# Side-chain swaps in a nanobody against a TetR-family regulator

The target is a TetR-family transcriptional regulator from Streptomycetaceae.

Target sequence: MPRVPQEHTDARRRQILDAARRCFAANGFHATSMQDLLGAMGISAGAFYRYFSGKDELITAIAEETIARSAEDLARYFAQEPLPPLPELLSGVPSAPIAPMLDDETQDVLLQIWSESMRSPRLRASIQVGFTRLLGLLTELMGRYRDRGELPPDADLAACARAVVGLIQGYVLQRSVFDLDDPAPFSDGLRTLLTPRPPA

Starting nanobody, numbered sequentially along the chain: EVQLQASGGGLVQPGGSLRLSCAASGITGKILASSWYRQAPGKQREVVATITIGGYTFYQDSVEGRFTISRDMAKNTVYLQMNSLKPEDTAVYFCNAFLADRPFTEYWGQGTQVTVSS

Co-folded model of the target and the binder:
């Protein structure tokens, strides 16, 4: 992502973003008023408007940051060395120490971003950029697994990467919407599905 | 040292075409994904088109059918072919690339001006 021209390393701007993220995670983008936000932040309207023009700009900033943080967390996990067997890599995602992506606040915000993107071209574009970056990273990674014999020589690497993204997205949805937040059953299921069985 | 060089902007009449280029140099890894952004005066920067190493492309609704993003992997260059240009396409265009560096890293090119006017 380009650095936004008005993005400061200012501690106050960070405080505003963090407080707003908590409010939106708890109450939703649409149900949270500017008054609710200002109250939760403990700042005046004048102080807020020094950094953001309104609620829509704040939602956009939070969404873009959340997508970027999630992509970075996944990139770190997938950049691990030594590279484990593919079933171990994929089944480890739900319990990986990539805490910001897997915490309740982040997942609730991600789901709201996905929903809001249906009516916001800017948010939809941001999701598409994040998706594209993750696909690129995973396509390269799938090539490494193919080269060491864990995927067929003629595997469609981009298609494999897309399926992996679907598994991650599905876990986020199950955890947030269905309260299936214990990572062990999902990881065990993935390991079972991905581990070849010898002929009987 | 990784550098992205964006070029190909200029002044063009409505209905005209331009082709932007984003050439990467100094890279030691692969370009995993690349995007073109634009920023009109007084507007927020917005993504216009993106392409992955796997060949998936995504376009902003307002440019779909008129713009085409493509790449030449041998030259480490990403292109944006802009056809049927409209005055509202006037903006500074920026390219970026997400590279397989250690750690994975995002790079930005300098902007190139596109002006569509009679």
């Amino acid at each position: 992502m380009p650095r936004v021209p008005q993005e400061h390393t200012d501690a106050r701007r960070r405080q505003i973003l963090d407080a707003a993220r908590r409010c939106f995670a708890a109450n939703g983008f649409h149900a949270t008023s500017m008054q609710d936000l200002l109250g939760a932040m403990g700042i005046s309207a004048g102080a807020f408007y020094r950094y953001f023009s309104g609620k829509d700009e704040l939602i956009t900033a939070i969404a873009e940051e959340t997508i970027a943080r999630s992509a970075e967390d996944l990139a770190r996990y997938f950049a691990q060395e030594p590279l484990p067997p593919l079933p171990e890599l994929l089944s480890g995602v739900p319990s990986a120490p990539i805490a910001p992506m897997l915490d309740d606040e982040t997942q609730d915000v991600l789901l709201q971003i996905w929903s809001e993107s249906m009516r916001s071209p800017r948010l939809r574009a941001s999701i598409q950029v994040g998706f594209t970056r993750l696909l690129g990273l995973l396509t390269e990674l799938m090539g490494r697994y193919r080269d060491r014999g864990e995927l067929p020589p003629d595997a469609d690497l981009a298609a494999c990467a897309r399926a992996v993204v679907g598994l991650i997205q599905g876990y986020v949805l199950q955890r947030s919407v269905f309260d299936l937040d214990d990572p062990a059953p999902f990881s065990d299921g993935l390991r079972t599905l991905l581990t070849p069985r010898p002929p009987a | 040292e990784v550098q992205l060089q964006a070029s190909g902007g200029g002044l063009v009449q409505p209905g005209g075409s331009l082709r932007l280029s984003c050439a990467a140099s100094g890279i030691t890894g692969k370009i995993l994904a690349s995007s073109w952004y634009r920023q009109a005066p007084g507007k927020q920067r917005e993504v216009v088109a993106t392409i992955t190493i796997g060949g998936y492309t995504f376009y902003q609704d307002s440019v779909e059918g008129r713009f085409t993003i493509s790449r030449d992997m041998a030259k480490n260059t990403v292109y944006l072919q802009m056809n049927s240009l409209k005055p509202e396409d006037t903006a500074v265009y920026f390219c970026n690339a997400f590279l397989a560096d250690r750690p994975f890293t995002e790079y930005w090119g300098q902007g190139t001006q596109v002006t569509v006017s009679s």

All structures and binding effects here come from computation, not from measurement.

## F58T

Q: Is F58T likely to harm binding?

A: Yes, it is likely harmful, and the starting design remains the running best. Phe58, in the binder's CDR2, lies against Gln128 and Phe131 on a target helix. With threonine there, the complex cannot be modelled reliably. The short, polar side chain probably covers too little of this surface.

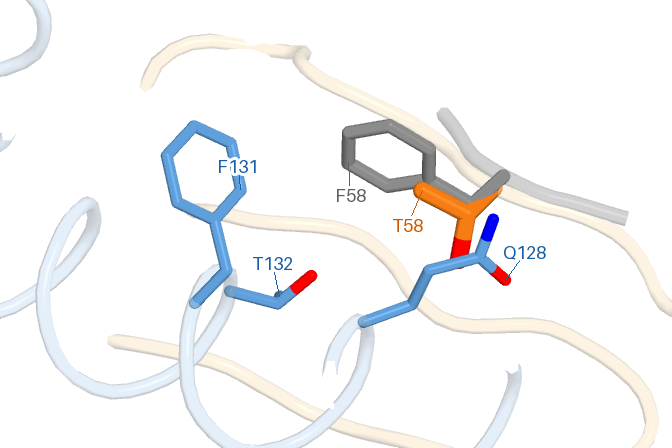
F58T beside target Gln128, Phe131 and Thr132, with the old side chain in gray, the new one in orange and target residues in blue. Throughout, dashed lines are the polar contacts of just the one model drawn; the discussion ignores those that don't recur across predictions.

## Y56V

Q: Would you keep the Y56V variant or drop it?

A: Either would do, since predicted binding hardly shifts; the running best stays as it is. Tyr56 in CDR2 reaches the target's Leu135, Ala158 and Arg162. Valine holds only Leu135, while binder Trp108 picks up target Val4. The ring's longer reach appears dispensable here.

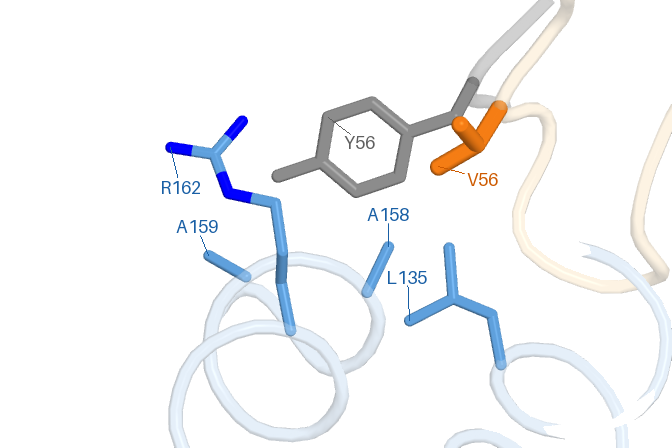
Y56V with target Leu135, Ala158, Ala159 and Arg162.

## Y59H

Q: Is predicted binding lower or higher after Y59H?

A: Neither; it is essentially the same, and the swap is not carried forward. Tyrosine and histidine at this CDR2 position both just graze the target's Gln128, so there is probably little to lose. Elsewhere, binder Phe104 trades target Ala79 for Glu72.

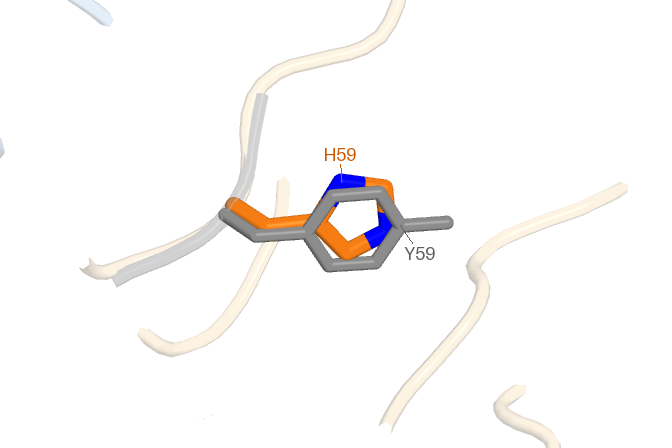
Y59H, with no target residue near enough to be drawn.

## F98I

Q: How is binding expected to respond to F98I?

A: Negatively, so Phe98 stays. This CDR3 ring rests against the target's Arg133, and the isoleucine variant has no dependable placement on the target. A flat aromatic face can suit arginine's long chain and planar, charged tip, so greasiness alone may not be enough.

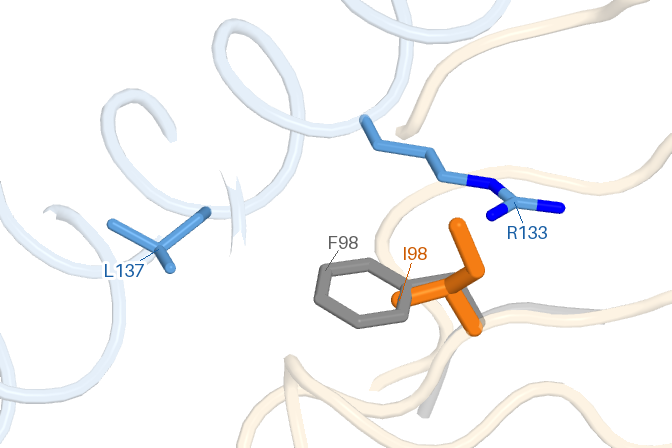
F98I, overlaid on the earlier design's pose, with target Arg133 and Leu137.

## T50A

Q: Would T50A tighten or loosen the modelled grip on the target?

A: Tighten it, and this variant becomes the running best. Thr50 in CDR2 presses against the target's Thr132, whereas alanine only brushes Thr132 and Val129. Binder Ala33, Tyr56 and Phe58 also lose touch with target Arg133, Leu135 and Phe131, respectively. A smaller side chain may let the helix settle more comfortably, but the contacts do not explain the gain.

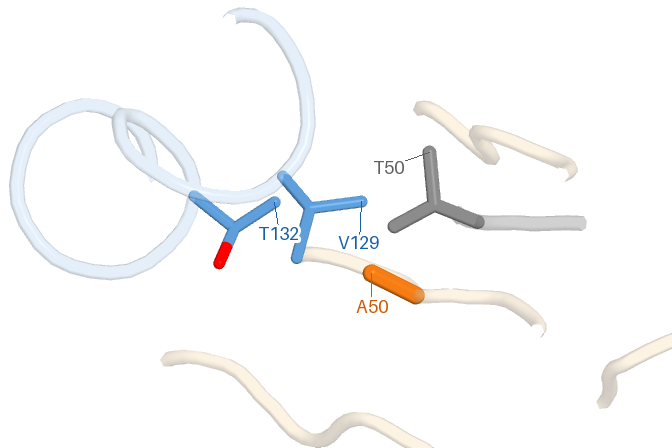
T50A with target Val129 and Thr132.

## P103L

Q: Does the P103L variant lose predicted affinity?

A: Yes, a great deal, and it is set aside. Pro103 in CDR3 makes only glancing contact with the target's Arg133 and Leu137, yet with leucine no trustworthy complex emerges. Proline restricts the backbone, so its role may be to shape the loop for its neighbours.

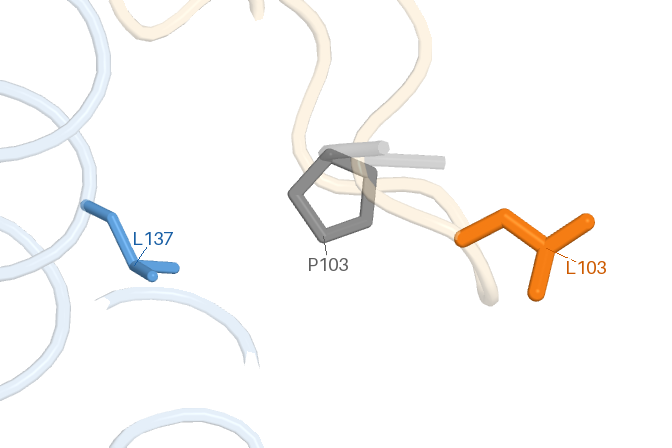
P103L, overlaid on the earlier design's pose, with target Leu137.

## K30R

Q: Is K30R likely to be harmful to binding?

A: No, it is likely neutral, and the running best keeps its lysine. Lys30 in CDR1 forms a salt bridge with the target's Glu140, and arginine does the same. Binder Thr52 also gains a contact with target Leu135. Either long, positive side chain seems to serve.

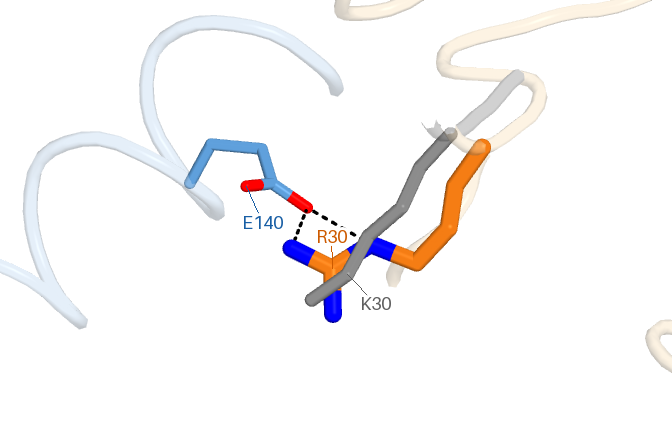
K30R with target Glu140.

## F98D

Q: Should the F98D variant be kept or dropped?

A: Drop it; predicted binding suffers. Like phenylalanine, aspartate at this CDR3 position touches the target's Arg133, and it adds a salt bridge. However, the binder shifts. Its Lys30, Thr52 and Tyr56 make new contacts, while Ala33 loses target Thr132, Tyr56 loses Ala158 and Phe104 loses Ala79. Together with F98I, this suggests that neither a charge pair nor an aliphatic chain replaces the ring.

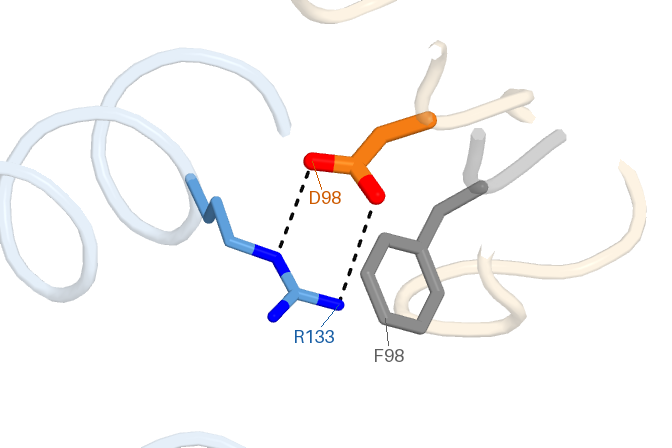
F98D with target Arg133.

## L32S

Q: Does L32S leave predicted binding lower or higher?

A: Lower, so Leu32 is retained. This CDR1 leucine covers the target's Gly136, Leu137 and Glu140, and the serine variant cannot be positioned with confidence. Glycine leaves an open patch on a helix, which a large nonpolar side chain can fill. Serine is probably too small and polar for that.

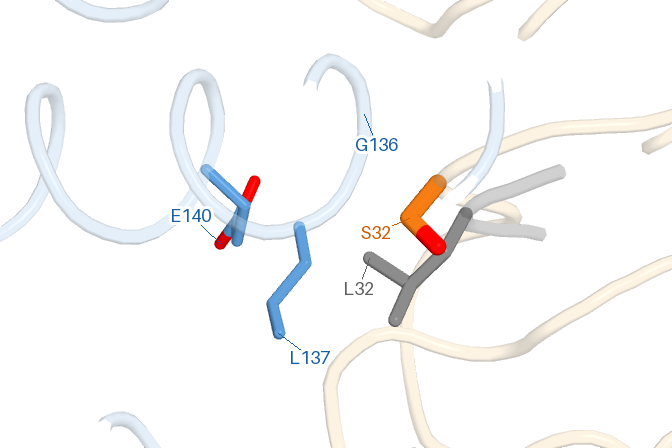
L32S with target Gly136, Leu137 and Glu140.

## K30V

Q: How is modelled binding affected by K30V?

A: Very negatively, and the swap is discarded. Valine cannot form the salt bridge that Lys30 in CDR1 makes with the target's Glu140, and the binding arrangement becomes uncertain. Since arginine is tolerated, the likely requirement is a positive charge with enough reach.

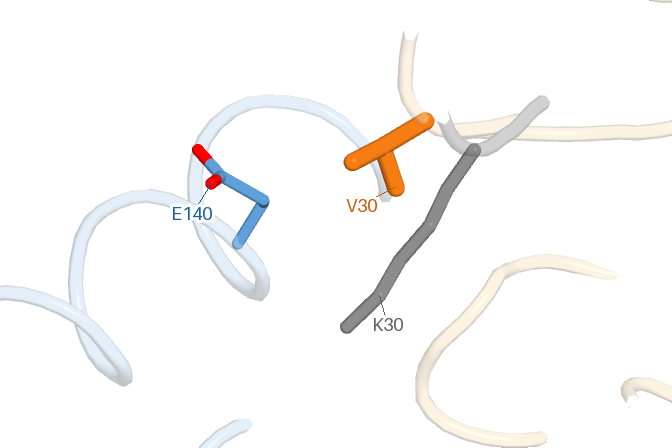
K30V with target Glu140.

## F104L

Q: Would F104L be expected to tighten or loosen the grip?

A: Tighten it, so F104L joins T50A in the running best. Phe104 in CDR3 lies against the target's Ala75, Arg76 and Ala79. Leucine keeps the first two, and binder Phe94 gains a contact with target Val4. Leucine evidently supplies enough nonpolar surface here, though the contacts leave its advantage unexplained.

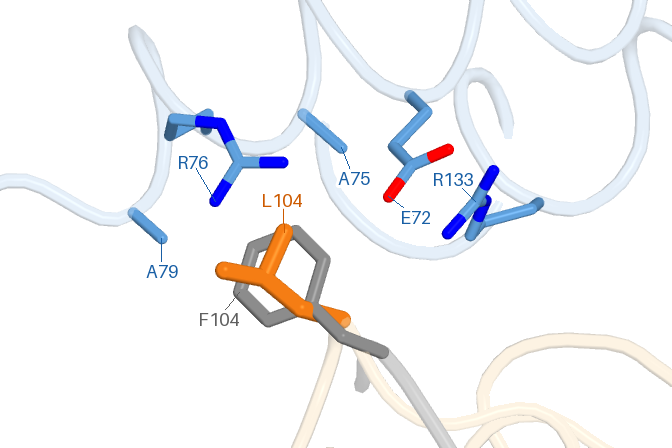
F104L with target Glu72, Ala75, Arg76, Ala79 and Arg133.

## A33V/F58L/E106D

Q: Does the A33V/F58L/E106D variant lose affinity for the target?

A: No, it is predicted to gain affinity, and all three swaps enter the running best. In CDR1, Val33 keeps alanine's contact with the target's Thr132. In CDR2, Leu58 meets target Gln128 and Val129, where phenylalanine met Gln128, Thr132 and Leu135. In CDR3, Glu106 has no stable partner, but the shorter Asp106 forms a salt bridge with target Arg133.

The binder also moves a little. Its Lys30, Thr52 and Tyr56 gain packing against target Glu140, Gly136 and Phe131, respectively, while Ala50 leaves Val129 and Thr132, and Gln44 leaves Glu57. The charge pair and the reseating may both help, but no single swap can be credited.

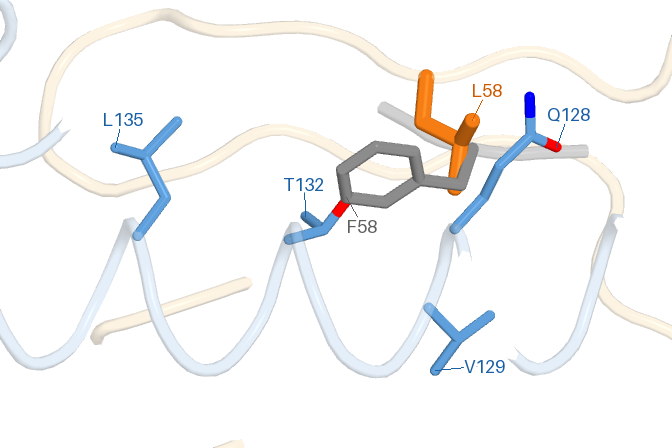
F58L with target Gln128, Val129, Thr132 and Leu135.

## V33L

Q: Is V33L likely to hurt binding?

A: Yes, it is likely very harmful, and Val33 stays. Both side chains touch the target's Thr132 from CDR1, but with leucine the binder adopts a different pose. Alanine and valine both fit here, so the longer leucine probably overfills a tight space against the helix.

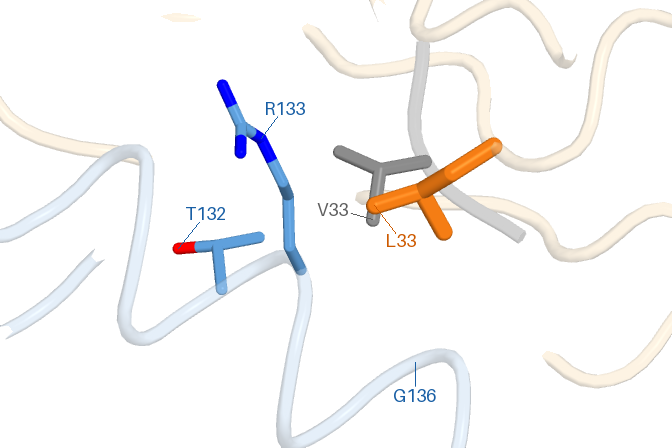
V33L with target Thr132, Arg133 and Gly136.

## L104Y

Q: Would you keep or drop the L104Y variant?

A: Either way, predicted binding barely moves, and the running best keeps leucine. Leu104 in CDR3 now touches the target's Ala75 and Leu137. Tyrosine holds both and adds Ala79, while binder Arg102 loses its packing against target Glu81. A ring still fits, so bulk alone is unlikely to explain the earlier gain from F104L.

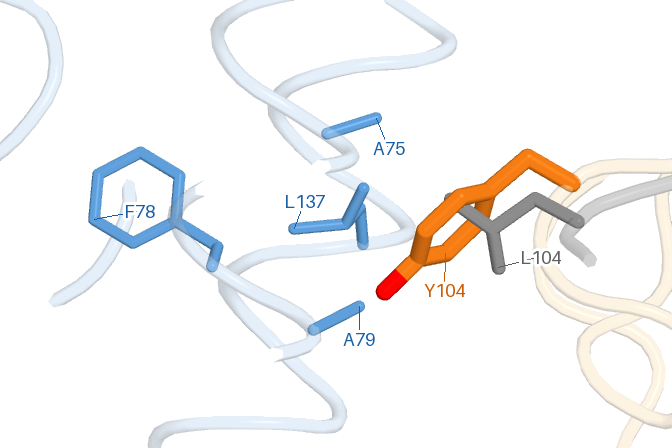
L104Y with target Ala75, Phe78, Ala79 and Leu137.

## K30F/L32K/I53Q

Q: Is computed binding lower or higher after K30F/L32K/I53Q?

A: Much lower, and none of these swaps is kept. In CDR1, Lys30 pairs with the target's Glu140, and Leu32 covers Gly136, Leu137 and Glu140. Binder Ile53 in CDR2 sits on target Gly136 and Thr139. The variant has no convincing pose. It removes a charge partner and makes two nonpolar contacts polar, and any of these changes could be responsible.

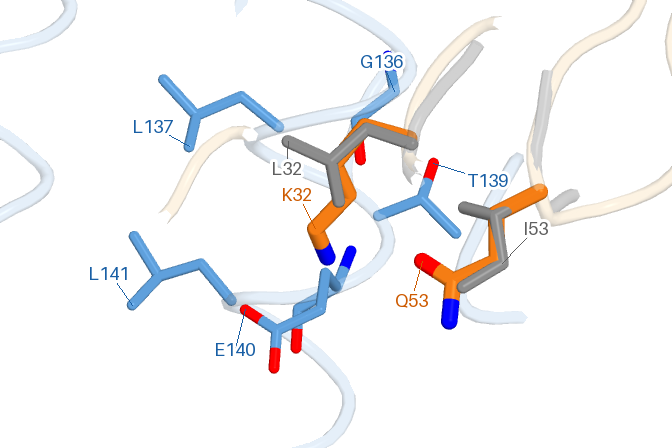
L32K and I53Q, overlaid on the earlier design's pose, with target Gly136, Leu137, Thr139, Glu140 and Leu141.

## L32K/Y56F/R102K

Q: What does L32K/Y56F/R102K do to predicted binding?

A: It weakens it greatly, leaving the running best unchanged. Besides Leu32, the swaps replace binder Tyr56, now against target Phe131, Thr132 and Leu135, and Arg102 in CDR3, which forms a salt bridge with Glu81 in a target loop. No reliable complex results. Y56F and R102K are conservative, so a charge at the nonpolar position 32 is the main suspect, although L32K is never tested alone.

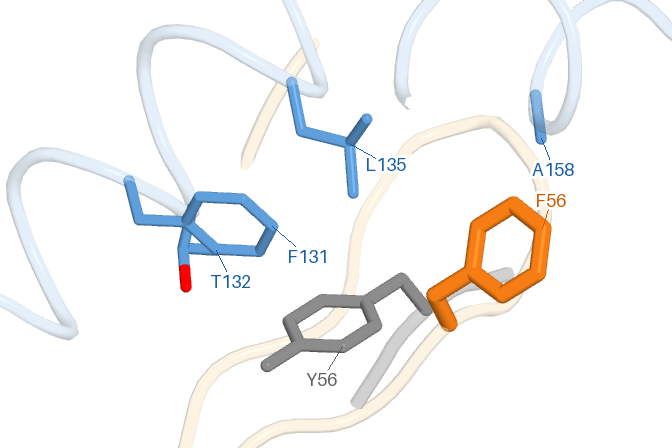
Y56F, overlaid on the earlier design's pose, with target Phe131, Thr132, Leu135 and Ala158.

## Y56F/F98G/R102Y

Q: Would Y56F/F98G/R102Y tighten or loosen the predicted grip?

A: Loosen it sharply, so the variant is dropped. The binder loses Tyr56's hydroxyl, the Phe98 ring against target Arg133 and the Arg102 charge facing target Glu81, and its placement becomes unclear. Earlier swaps at position 98 make F98G a plausible cause. Still, Y56F appears in both this variant and the previous one, and cannot be cleared.

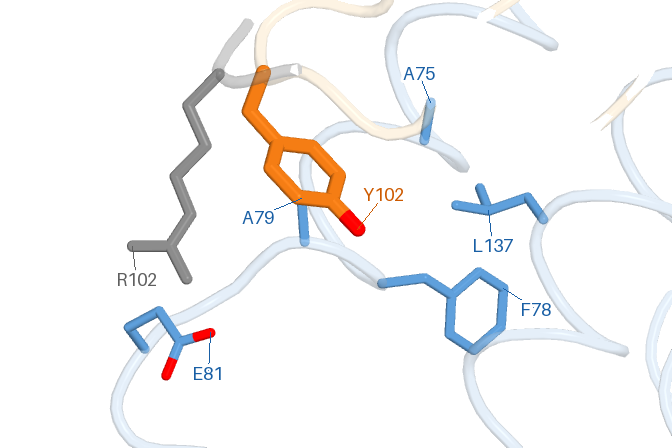
R102Y, overlaid on the earlier design's pose, with target Ala75, Phe78, Ala79, Glu81 and Leu137.

## T52V/A100L/R102A

Q: Does the T52V/A100L/R102A variant lose affinity?

A: No, predicted affinity is preserved, and the running best stands. In CDR2, Val52 keeps threonine's contact with target Thr132 and exchanges Gly136 for Leu135. In CDR3, Leu100 skims target Leu137 and Glu140, where alanine has no lasting contact. Ala102 gives up the salt bridge to target Glu81, but also removes a positive charge near target Arg144. Binder Val33 and Asp106 gain packing against target Arg133, and Leu58 trades Val129 for Thr132. These effects may cancel, so the Glu81 bridge looks optional, at least in this combination.

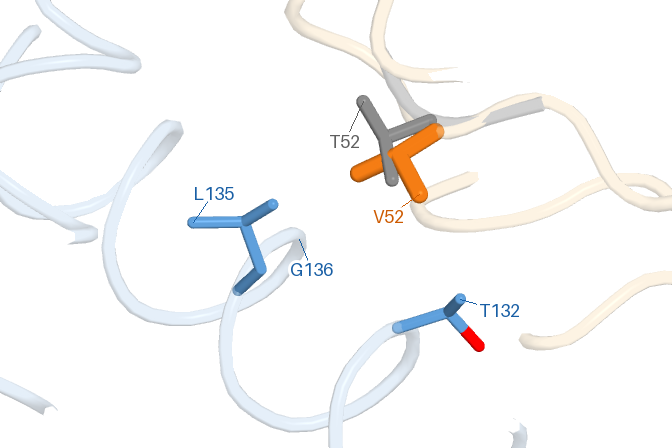
T52V with target Thr132, Leu135 and Gly136.

## The overall best and what the target favors

The best design carries A33V/T50A/F58L/F104L/E106D. It is predicted to bind far better than the starting nanobody, with a confidently modelled interface.

Final sequence: EVQLQASGGGLVQPGGSLRLSCAASGITGKILVSSWYRQAPGKQREVVAAITIGGYTLYQDSVEGRFTISRDMAKNTVYLQMNSLKPEDTAVYFCNAFLADRPLTDYWGQGTQVTVSS

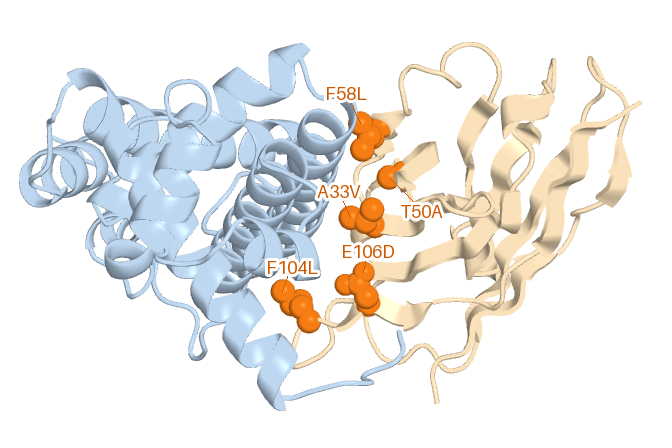
The final complex, with the target in pale blue, the binder in pale orange and side chains that differ from the start as orange spheres.

The predictions favor a binder that lies closely along the target's helical surface from Gln128 to Glu140. Its clearest anchors are a long, positive side chain at position 30 for target Glu140, leucine at 32 over Gly136 and Leu137, and phenylalanine at 98 against Arg133. Pro103 also matters, probably for loop shape.

Near target Thr132, modest size is favored, with alanine at binder position 50 and alanine or valine at 33. Position 58 accepts phenylalanine or leucine, and 104 does well with leucine or tyrosine beside target Ala75. Binder Asp106 pairs with target Arg133, Ile53 covers Gly136 and Thr139, and framework Gln44 and Asp61 meet Arg122 and Arg124, though none is tested alone. Binder positions 56 and 59 tolerate some change, as do 52, 100 and 102 when swapped together.

The predictions argue against removing the charge at 30, placing small polar residues at 32 or 58, lengthening 33 to leucine, or giving up Pro103. They also disfavor trading the ring at 98, even for a salt bridge.